Engineer: The site offers a helical surface where aromatic and aliphatic side chains lie among charged ones. How does an antibody cover the oily parts while satisfying the polar groups? The target is the Holliday junction resolvase RecU from Dethiosulfovibrionaceae.

Target sequence: MARRGYRFEHEIDRVIAYLGSCGIHGHKNHARRTVDGVFLEGEPFDYEVFSNGKLHCFDAKESKTARWSLKNAKPAQVNALIQCANHGAEAYFLVHFEGSGVRRFDAEQVKAAMAAGKTFLTADEGRPWDWEELTGSRGSRKNTA

Starting Fv: VH: QVQLQQSDAELVKPGASVKISCKASGYTFTAFEMHWVKQKPEQGLEWIGYINPYDGSTKYNEKFKGKATLTADKSSSTAYMQLNSLTSEDSAVYFCKMQAIGYWGQGTTLTVSS VL: DIVMTQSQKFMSTSLGNRVSVTCKASQNILYLIAWFQQKPGQSPKTLIYSRTKRQSGVPDRFTGSGSGTDFTLTINNVQSEDLAEYFCQQEFDPPYTFGGGTKLEIK

Modelled complex:
Amino acid sequence: MARRGYRFEHEIDRVIAYLGSCGIHGHKNHARRTVDGVFLEGEPFDYEVFSNGKLHCFDAKESKTARWSLKNAKPAQVNALIQCANHGAEAYFLVHFEGSGVRRFDAEQVKAAMAAGKTFLTADEGRPWDWEELTGSRGSRKNTA
Amino acid sequence: QVQLQQSDAELVKPGASVKISCKASGYTFTAFEMHWVKQKPEQGLEWIGYINPYDGSTKYNEKFKGKATLTADKSSSTAYMQLNSLTSEDSAVYFCKMQAIGYWGQGTTLTVSS
Amino acid sequence: DIVMTQSQKFMSTSLGNRVSVTCKASQNILYLIAWFQQKPGQSPKTLIYSRTKRQSGVPDRFTGSGSGTDFTLTINNVQSEDLAEYFCQQEFDPPYTFGGGTKLEIK
Repeated sequence: MARRGYRFEHEIDRVIAYLGSCGIHGHKNHARRTVDGVFLEGEPFDYEVFSNGKLHCFDAKESKTARWSLKNAKPAQVNALIQCANHGAEAYFLVHFEGSGVRRFDAEQVKAAMAAGKTFLTADEGRPWDWEELTGSRGSRKNTA
Repeated sequence: QVQLQQSDAELVKPGASVKISCKASGYTFTAFEMHWVKQKPEQGLEWIGYINPYDGSTKYNEKFKGKATLTADKSSSTAYMQLNSLTSEDSAVYFCKMQAIGYWGQGTTLTVSS
Repeated sequence: DIVMTQSQKFMSTSLGNRVSVTCKASQNILYLIAWFQQKPGQSPKTLIYSRTKRQSGVPDRFTGSGSGTDFTLTINNVQSEDLAEYFCQQEFDPPYTFGGGTKLEIK
């Protein structure tokens, strides 16, 4: 399914709408305009979800191969997500890999990889993603064994 | 405990309009969408649409655009569905419901009879 | 529109048995499926939402499973009060369509 960022974005949009039906607050950050129409720069990440007393801050990326280029993780995004994590949020990237599905990479993991001079992360280095994590109960279930 | 209490059964003539109510209690009314469903024995269950009581925004099944109009009154925690230009095909039981964490109203029977 | 198919219109079983009601979606709906029970003359009642989560007050003998396009409601230790019709609904993309229903008879 070719490079279609809006396809993965559509999937996320539908999940966020559904979470609203569960009473779970989530939203997608958009470009903001001042009253004079100037776009604000520096949006650090696209999505926020507050579920079971925990804030999730994340950004969505796509890769056509099993290697996610870290060029696509802007330093400003990574640093903003780390700030969220420092205040107790779960902060991560969701990367849709063609052929490998959606994987979660914690912001600290990404920062460490960049500091080590790595230029990519592989799908296997990410955790398999389960959308039910955004609707799950606190501490009642773990998707990893 | 969450309750969705719907208005009483209606018997109406073709061409008329009817307004069915759904009064919510036991939760924060404005925090959840209110959905509406039609049930006929031969056609099963059909989703009509929803209203977001917080901002009044709606989404309709295309089949029901122009037939149904959804509104909400925050002060009374009540959602409404108005059905217009009634025909015998509109005779059904109508439910309000919540998605996901799903509670259902008891249903309102509409009979359109000449 | 997403089509939800319940291929078994009727099912018959005995008390204490295990039955499975299936529902197939015409496209991937992730985990956004709900299951309802409707007894004659009553409104539907939600049994399962988010594929696996039981609604408050629903006995643990009702379980949901599946993924993507293929979903199952399992009723263990069937009781006489389980005589009802069972529906699935996808809650992924509007219009939020229902399956045609499966009527469970208990003999």

Analyst: Every structure and outcome here is computed, and none rests on a binding measurement. Numbering runs sequentially along each chain. HC and LC mark the antibody's heavy and light chains, and unmarked residues are the target's. Each step is compared with the template, the best design so far.

Engineer: First comes LC Y49K+D93E. Framework LC Tyr49 grazes Tyr18, and LC Asp93 in CDR-L3 forms a salt bridge with Arg14. Is the pair likely to strengthen binding?

Analyst: No, it probably weakens it, so the template stays. No reliable pose emerges. Glutamate keeps the charge but may overreach, or lysine may disturb the framework.

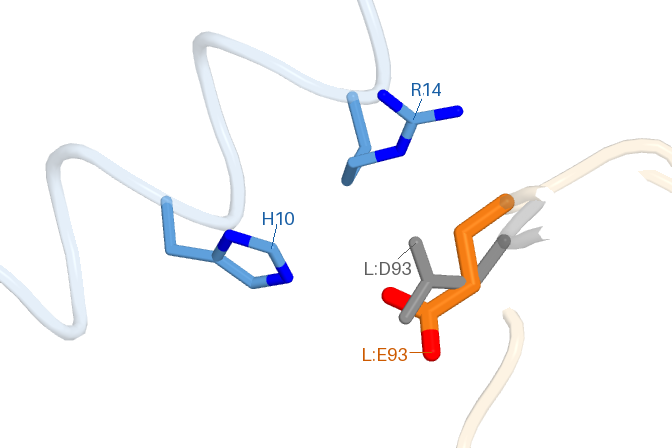
LC D93E overlaid on the template's pose near His10 and Arg14, with the old side chain gray, the new one orange and target residues blue. Here and below, any dashes link polar atoms that lie close in one sampled model; the discussion ignores those that don't recur across predictions.

Engineer: Next is HC I101P with LC Y31F. HC Ile101 in CDR-H3 rests on Cys22, and LC Tyr31 in CDR-L1 on Trp131, Glu132 and Thr135. Is this likely to harm binding?

Analyst: Yes, likely harmful, and both are dropped. The binder's placement becomes uncertain, and the two edits' effects cannot be separated here.

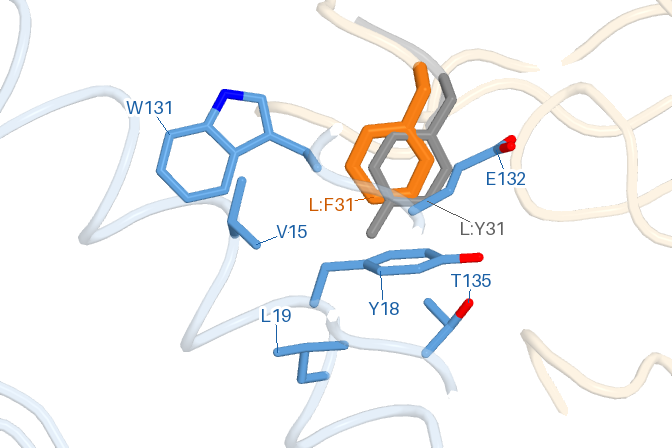
LC Y31F beside Tyr18, Trp131, Glu132 and Thr135.

Engineer: In CDR-H3, HC Gln99 brushes Ser21, while HC Ala100 contacts Tyr18, Ser21 and Cys22. How would you classify binding with HC Q99F+A100W?

Analyst: Decreased, by prediction, so neither is kept. There is no dependable pose. Two large rings may crowd a place where a methyl group already reaches the helix.

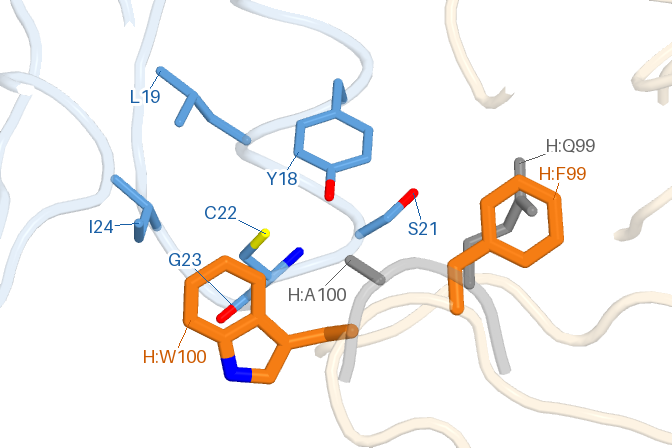
HC Q99F+A100W overlaid on the template's pose near Tyr18, Ser21 and Cys22.

Engineer: Take LC Y31F alone, removing the hydroxyl from the ring against Trp131, Glu132 and Thr135. Stronger or weaker?

Analyst: Predicted stronger, and it becomes the template. LC Phe31 keeps those contacts and adds Tyr18, while LC Arg51 gains a salt bridge with Asp130. The ring may settle better without a hydroxyl to accommodate. This also points to HC I101P as the earlier problem.

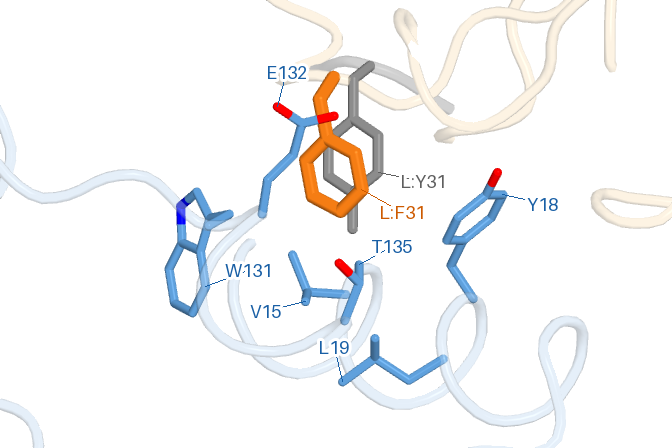
LC Y31F among Tyr18, Trp131, Glu132 and Thr135.

Engineer: Is HC Q99I, replacing the glutamine that skims Ser21, likely to strengthen binding?

Analyst: No, probably neutral, and it is not adopted. Isoleucine also only skims Ser21, perhaps too lightly for its oiliness to matter.

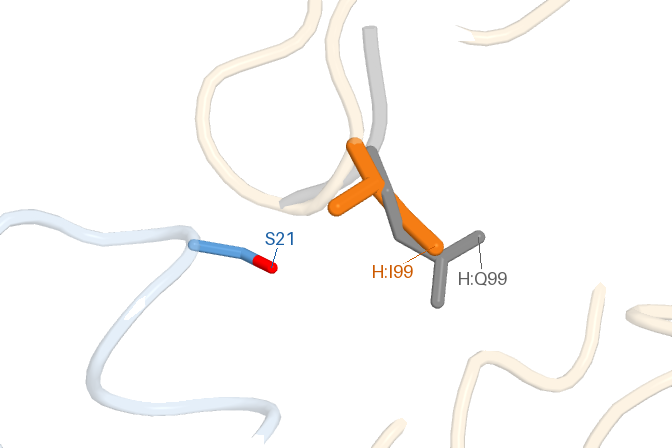
HC Q99I next to Ser21.

Engineer: LC F31P+L32V replaces that phenylalanine and the neighboring leucine, which lies against Tyr18. Is it likely to be harmful?

Analyst: No, likely neutral, and the template stands. LC Pro31 retains only Trp131 and Glu132, while LC Val32 still meets Tyr18. The pose shifts, costing LC Ser50 its backbone hydrogen bond to Tyr18, but HC Glu33 reaches Ser21 and HC Tyr103 bonds to Arg141. These gains may offset the losses.

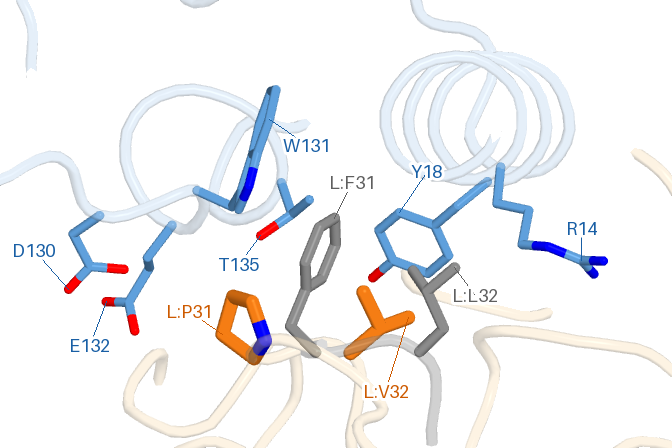
LC F31P+L32V near Tyr18, Trp131 and Glu132.

Engineer: How do you classify LC L32Y, at the same leucine against Tyr18?

Analyst: Predicted binding is sharply decreased, and the edit is discarded. No trustworthy pose remains. A long, rigid ring with a polar tip may not fit here.

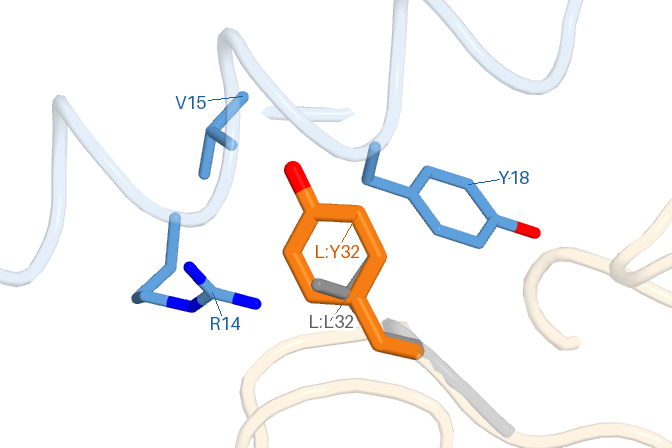
LC L32Y overlaid on the template's pose near Arg14, Val15 and Tyr18.

Engineer: LC F31S removes the ring touching Tyr18, Trp131, Glu132 and Thr135. Stronger or weaker?

Analyst: Neither, it is predicted about on par, so phenylalanine stays. LC Ser31 touches Glu132 and hydrogen-bonds to Thr135. The binder shifts again, losing the LC Ser50 backbone bond and gaining one between HC Glu33 and Ser21. Polar contacts and repositioning apparently can substitute for the ring.

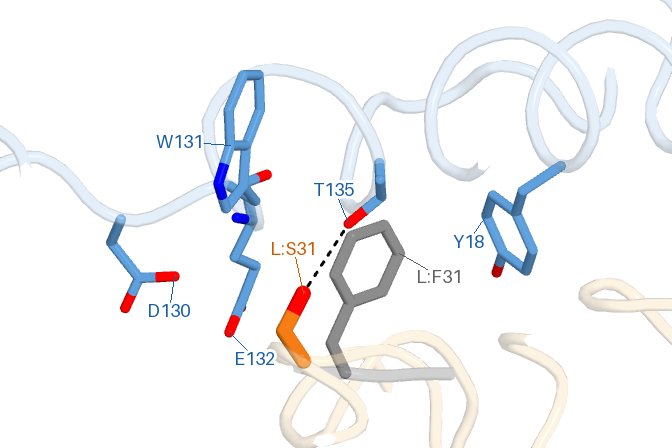
LC F31S near Glu132 and Thr135.

Engineer: Now HC Q99I, at the edge of Ser21, comes with LC F92Y. LC Phe92 in CDR-L3 leans on Arg14 and makes a backbone hydrogen bond with it. Is this likely to strengthen binding?

Analyst: Yes, likely, and both enter the template. Both positions keep the same contacts, which leaves the gain unexplained. Since HC Q99I alone looks neutral, the tyrosine probably contributes, alone or jointly. Its hydroxyl may suit these charged surroundings.

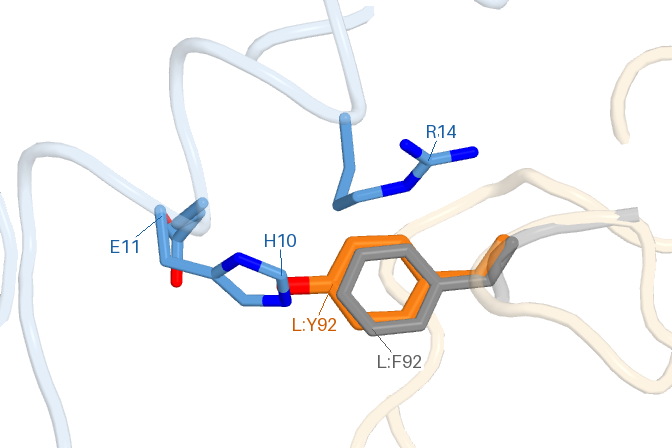
LC F92Y beside His10, Glu11 and Arg14.

Engineer: LC Glu91 in CDR-L3 presses against Tyr18. Is LC E91L likely to be harmful?

Analyst: Yes, likely very harmful, so glutamate remains. Leucine still touches Tyr18 and HC Ile99 moves against Ser21, but HC Phe32 loses Ser21 and LC Thr52 loses a hydrogen bond to Glu132. Glutamate's shape or charge may help align the loops.

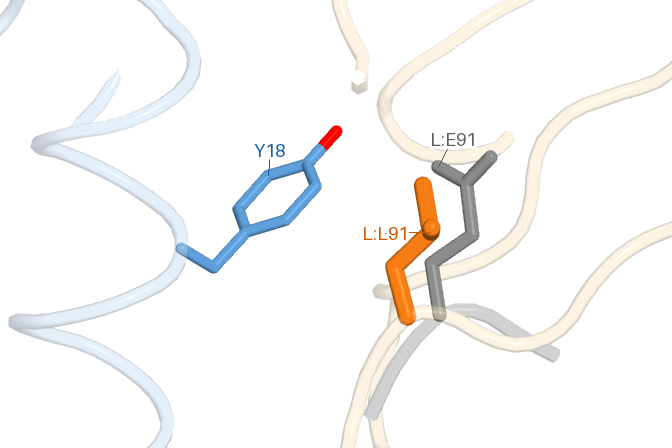
LC E91L against Tyr18.

Engineer: HC Gly26 in CDR-H1 has no lasting target contact. LC Ser50 in CDR-L2 nestles against Tyr18 and hydrogen-bonds to it, including through the backbone. How do you classify HC G26A with LC S50Y?

Analyst: Greatly decreased in the prediction, and neither carries forward. The complex has no convincing pose. Tyrosine could overfill serine's space, though the alanine may contribute.

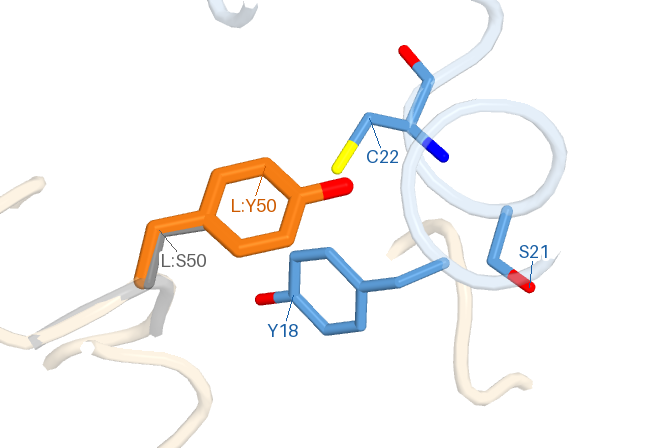
LC S50Y overlaid on the template's pose near Tyr18, Ser21 and Cys22.

Engineer: HC T28N with LC E91G changes a CDR-H1 threonine lacking steady contact and the glutamate against Tyr18. Stronger or weaker?

Analyst: Predicted much weaker, with no secure pose, so the template holds. Glycine removes the side chain and may loosen the loop. That fits the leucine result, although the asparagine's share is unknown.

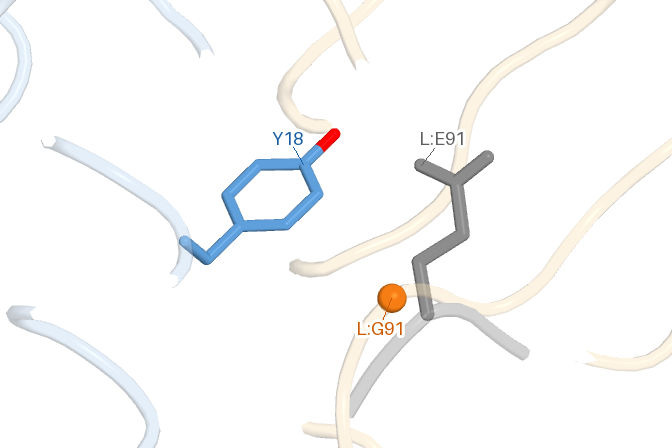
LC E91G near Tyr18.

Engineer: HC G26R+A31K replaces two CDR-H1 residues, neither in steady contact with the target. Is it likely to strengthen binding?

Analyst: Yes, likely, and both join the template. Neither new side chain makes a persistent contact, so contacts offer no explanation. Long-range electrostatics or loop shape could matter, and neither edit can be credited separately.

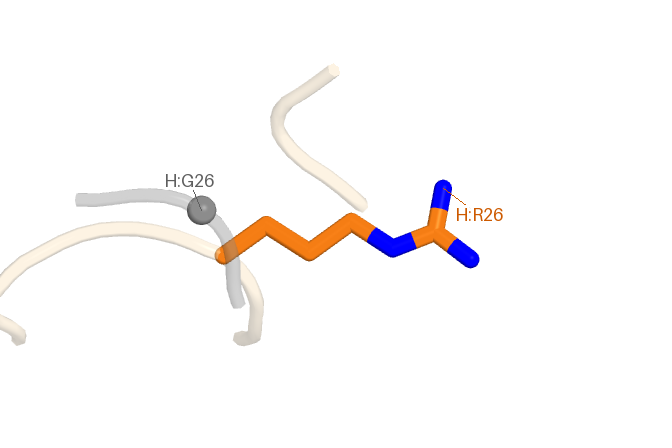
HC G26R, with no target residue close enough to be drawn.

Engineer: LC Phe31 touches Tyr18, Trp131, Glu132 and Thr135, and LC Asp93 now hydrogen-bonds to His10. Is LC F31W+D93T likely to be harmful?

Analyst: Yes, likely severely, and both are rejected. LC Trp31 trades Tyr18 for Val15. LC Thr93 leaves His10 and rests on Arg14, while LC Tyr92 loses its backbone bond to Arg14. Extra bulk, lost charge or both could be responsible.

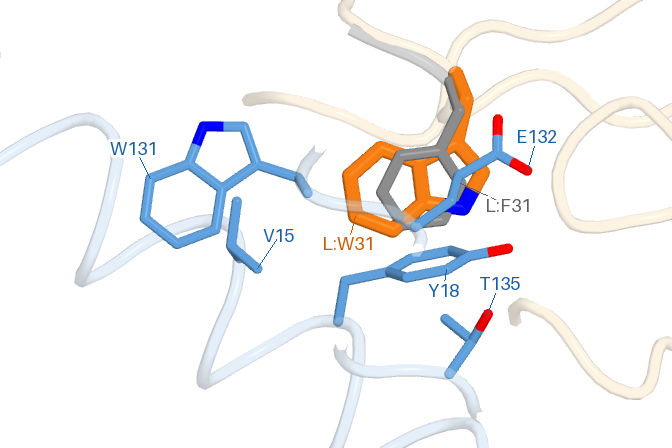
LC F31W among Val15, Tyr18, Trp131, Glu132 and Thr135.

Engineer: How do you classify HC I99S, where isoleucine only grazes Ser21?

Analyst: Predicted binding is decreased, so isoleucine stays. Serine hydrogen-bonds to the Ser21 backbone, but HC Ala100 loses Ser21 and Cys22, and HC Phe32 slides from Ser21 to Cys22. The new bond seemingly does not repay that disturbance. Glutamine and isoleucine, both larger, may support the loop better.

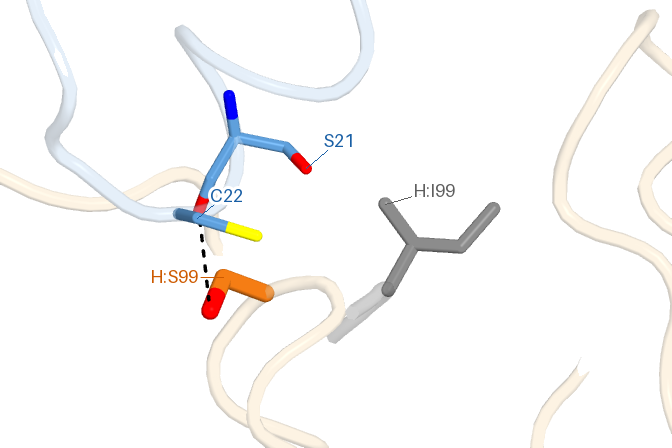
HC I99S beside Ser21 and Cys22.

Engineer: LC L32F+K53E changes the leucine against Tyr18 and a CDR-L2 lysine that brushes Thr135. Stronger or weaker?

Analyst: Predicted weaker, and neither is retained. LC Phe32 touches Val15 as well as Tyr18, LC Glu53 hydrogen-bonds to Ser137, and the pose shifts. Crowding would agree with the tyrosine result at LC 32, but the charge reversal near Glu132 could also hurt.

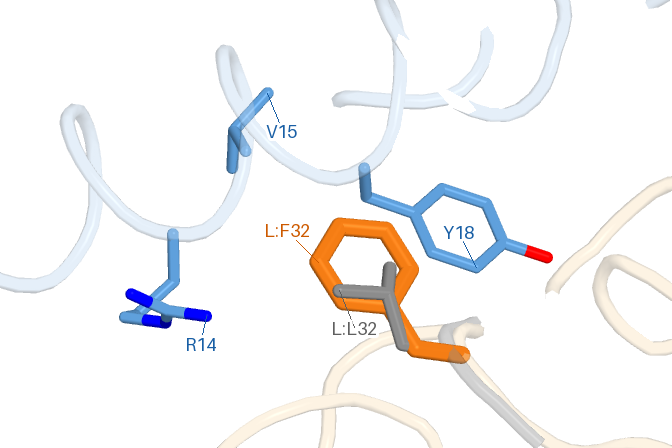
LC L32F near Arg14, Val15 and Tyr18.

Engineer: Which design comes out best overall?

Analyst: The one carrying HC G26R+A31K+Q99I and LC Y31F+F92Y. It is predicted to bind far better than the start, with moderate confidence in its interface.

Final Fv: VH: QVQLQQSDAELVKPGASVKISCKASRYTFTKFEMHWVKQKPEQGLEWIGYINPYDGSTKYNEKFKGKATLTADKSSSTAYMQLNSLTSEDSAVYFCKMIAIGYWGQGTTLTVSS VL: DIVMTQSQKFMSTSLGNRVSVTCKASQNILFLIAWFQQKPGQSPKTLIYSRTKRQSGVPDRFTGSGSGTDFTLTINNVQSEDLAEYFCQQEYDPPYTFGGGTKLEIK

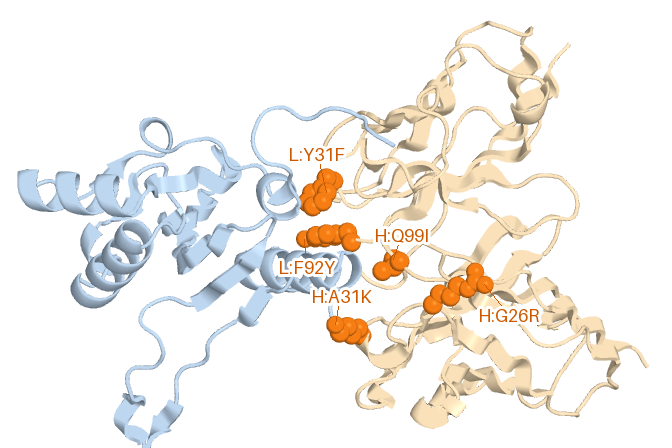
The final complex, with the target pale blue, the binder pale orange and side chains that differ from the start as orange spheres.

Engineer: What does this target want from a binder?

Analyst: The predictions favor a close fit around Tyr18, with an aliphatic residue at LC 32, small polar LC Ser50, and LC Glu91. HC Phe32, HC Ala100 and HC Ile101 cover the stretch from Ser21 to Gly23. Against Trp131, phenylalanine at LC 31 is favored over tyrosine, though smaller residues can match it in a shifted pose. LC Arg51 and LC Thr52 supply polar partners for Glu132, while LC Tyr92 and LC Asp93 engage Arg14 and His10. The basic pair in CDR-H1 is favored for unclear reasons.

The predictions argue against tyrosine at LC 32, leucine at LC 91 and serine at HC 99. Less certainly, because they come from paired edits, they disfavor large rings at LC 50 or HC 100, proline at HC 101 and replacing LC Asp93.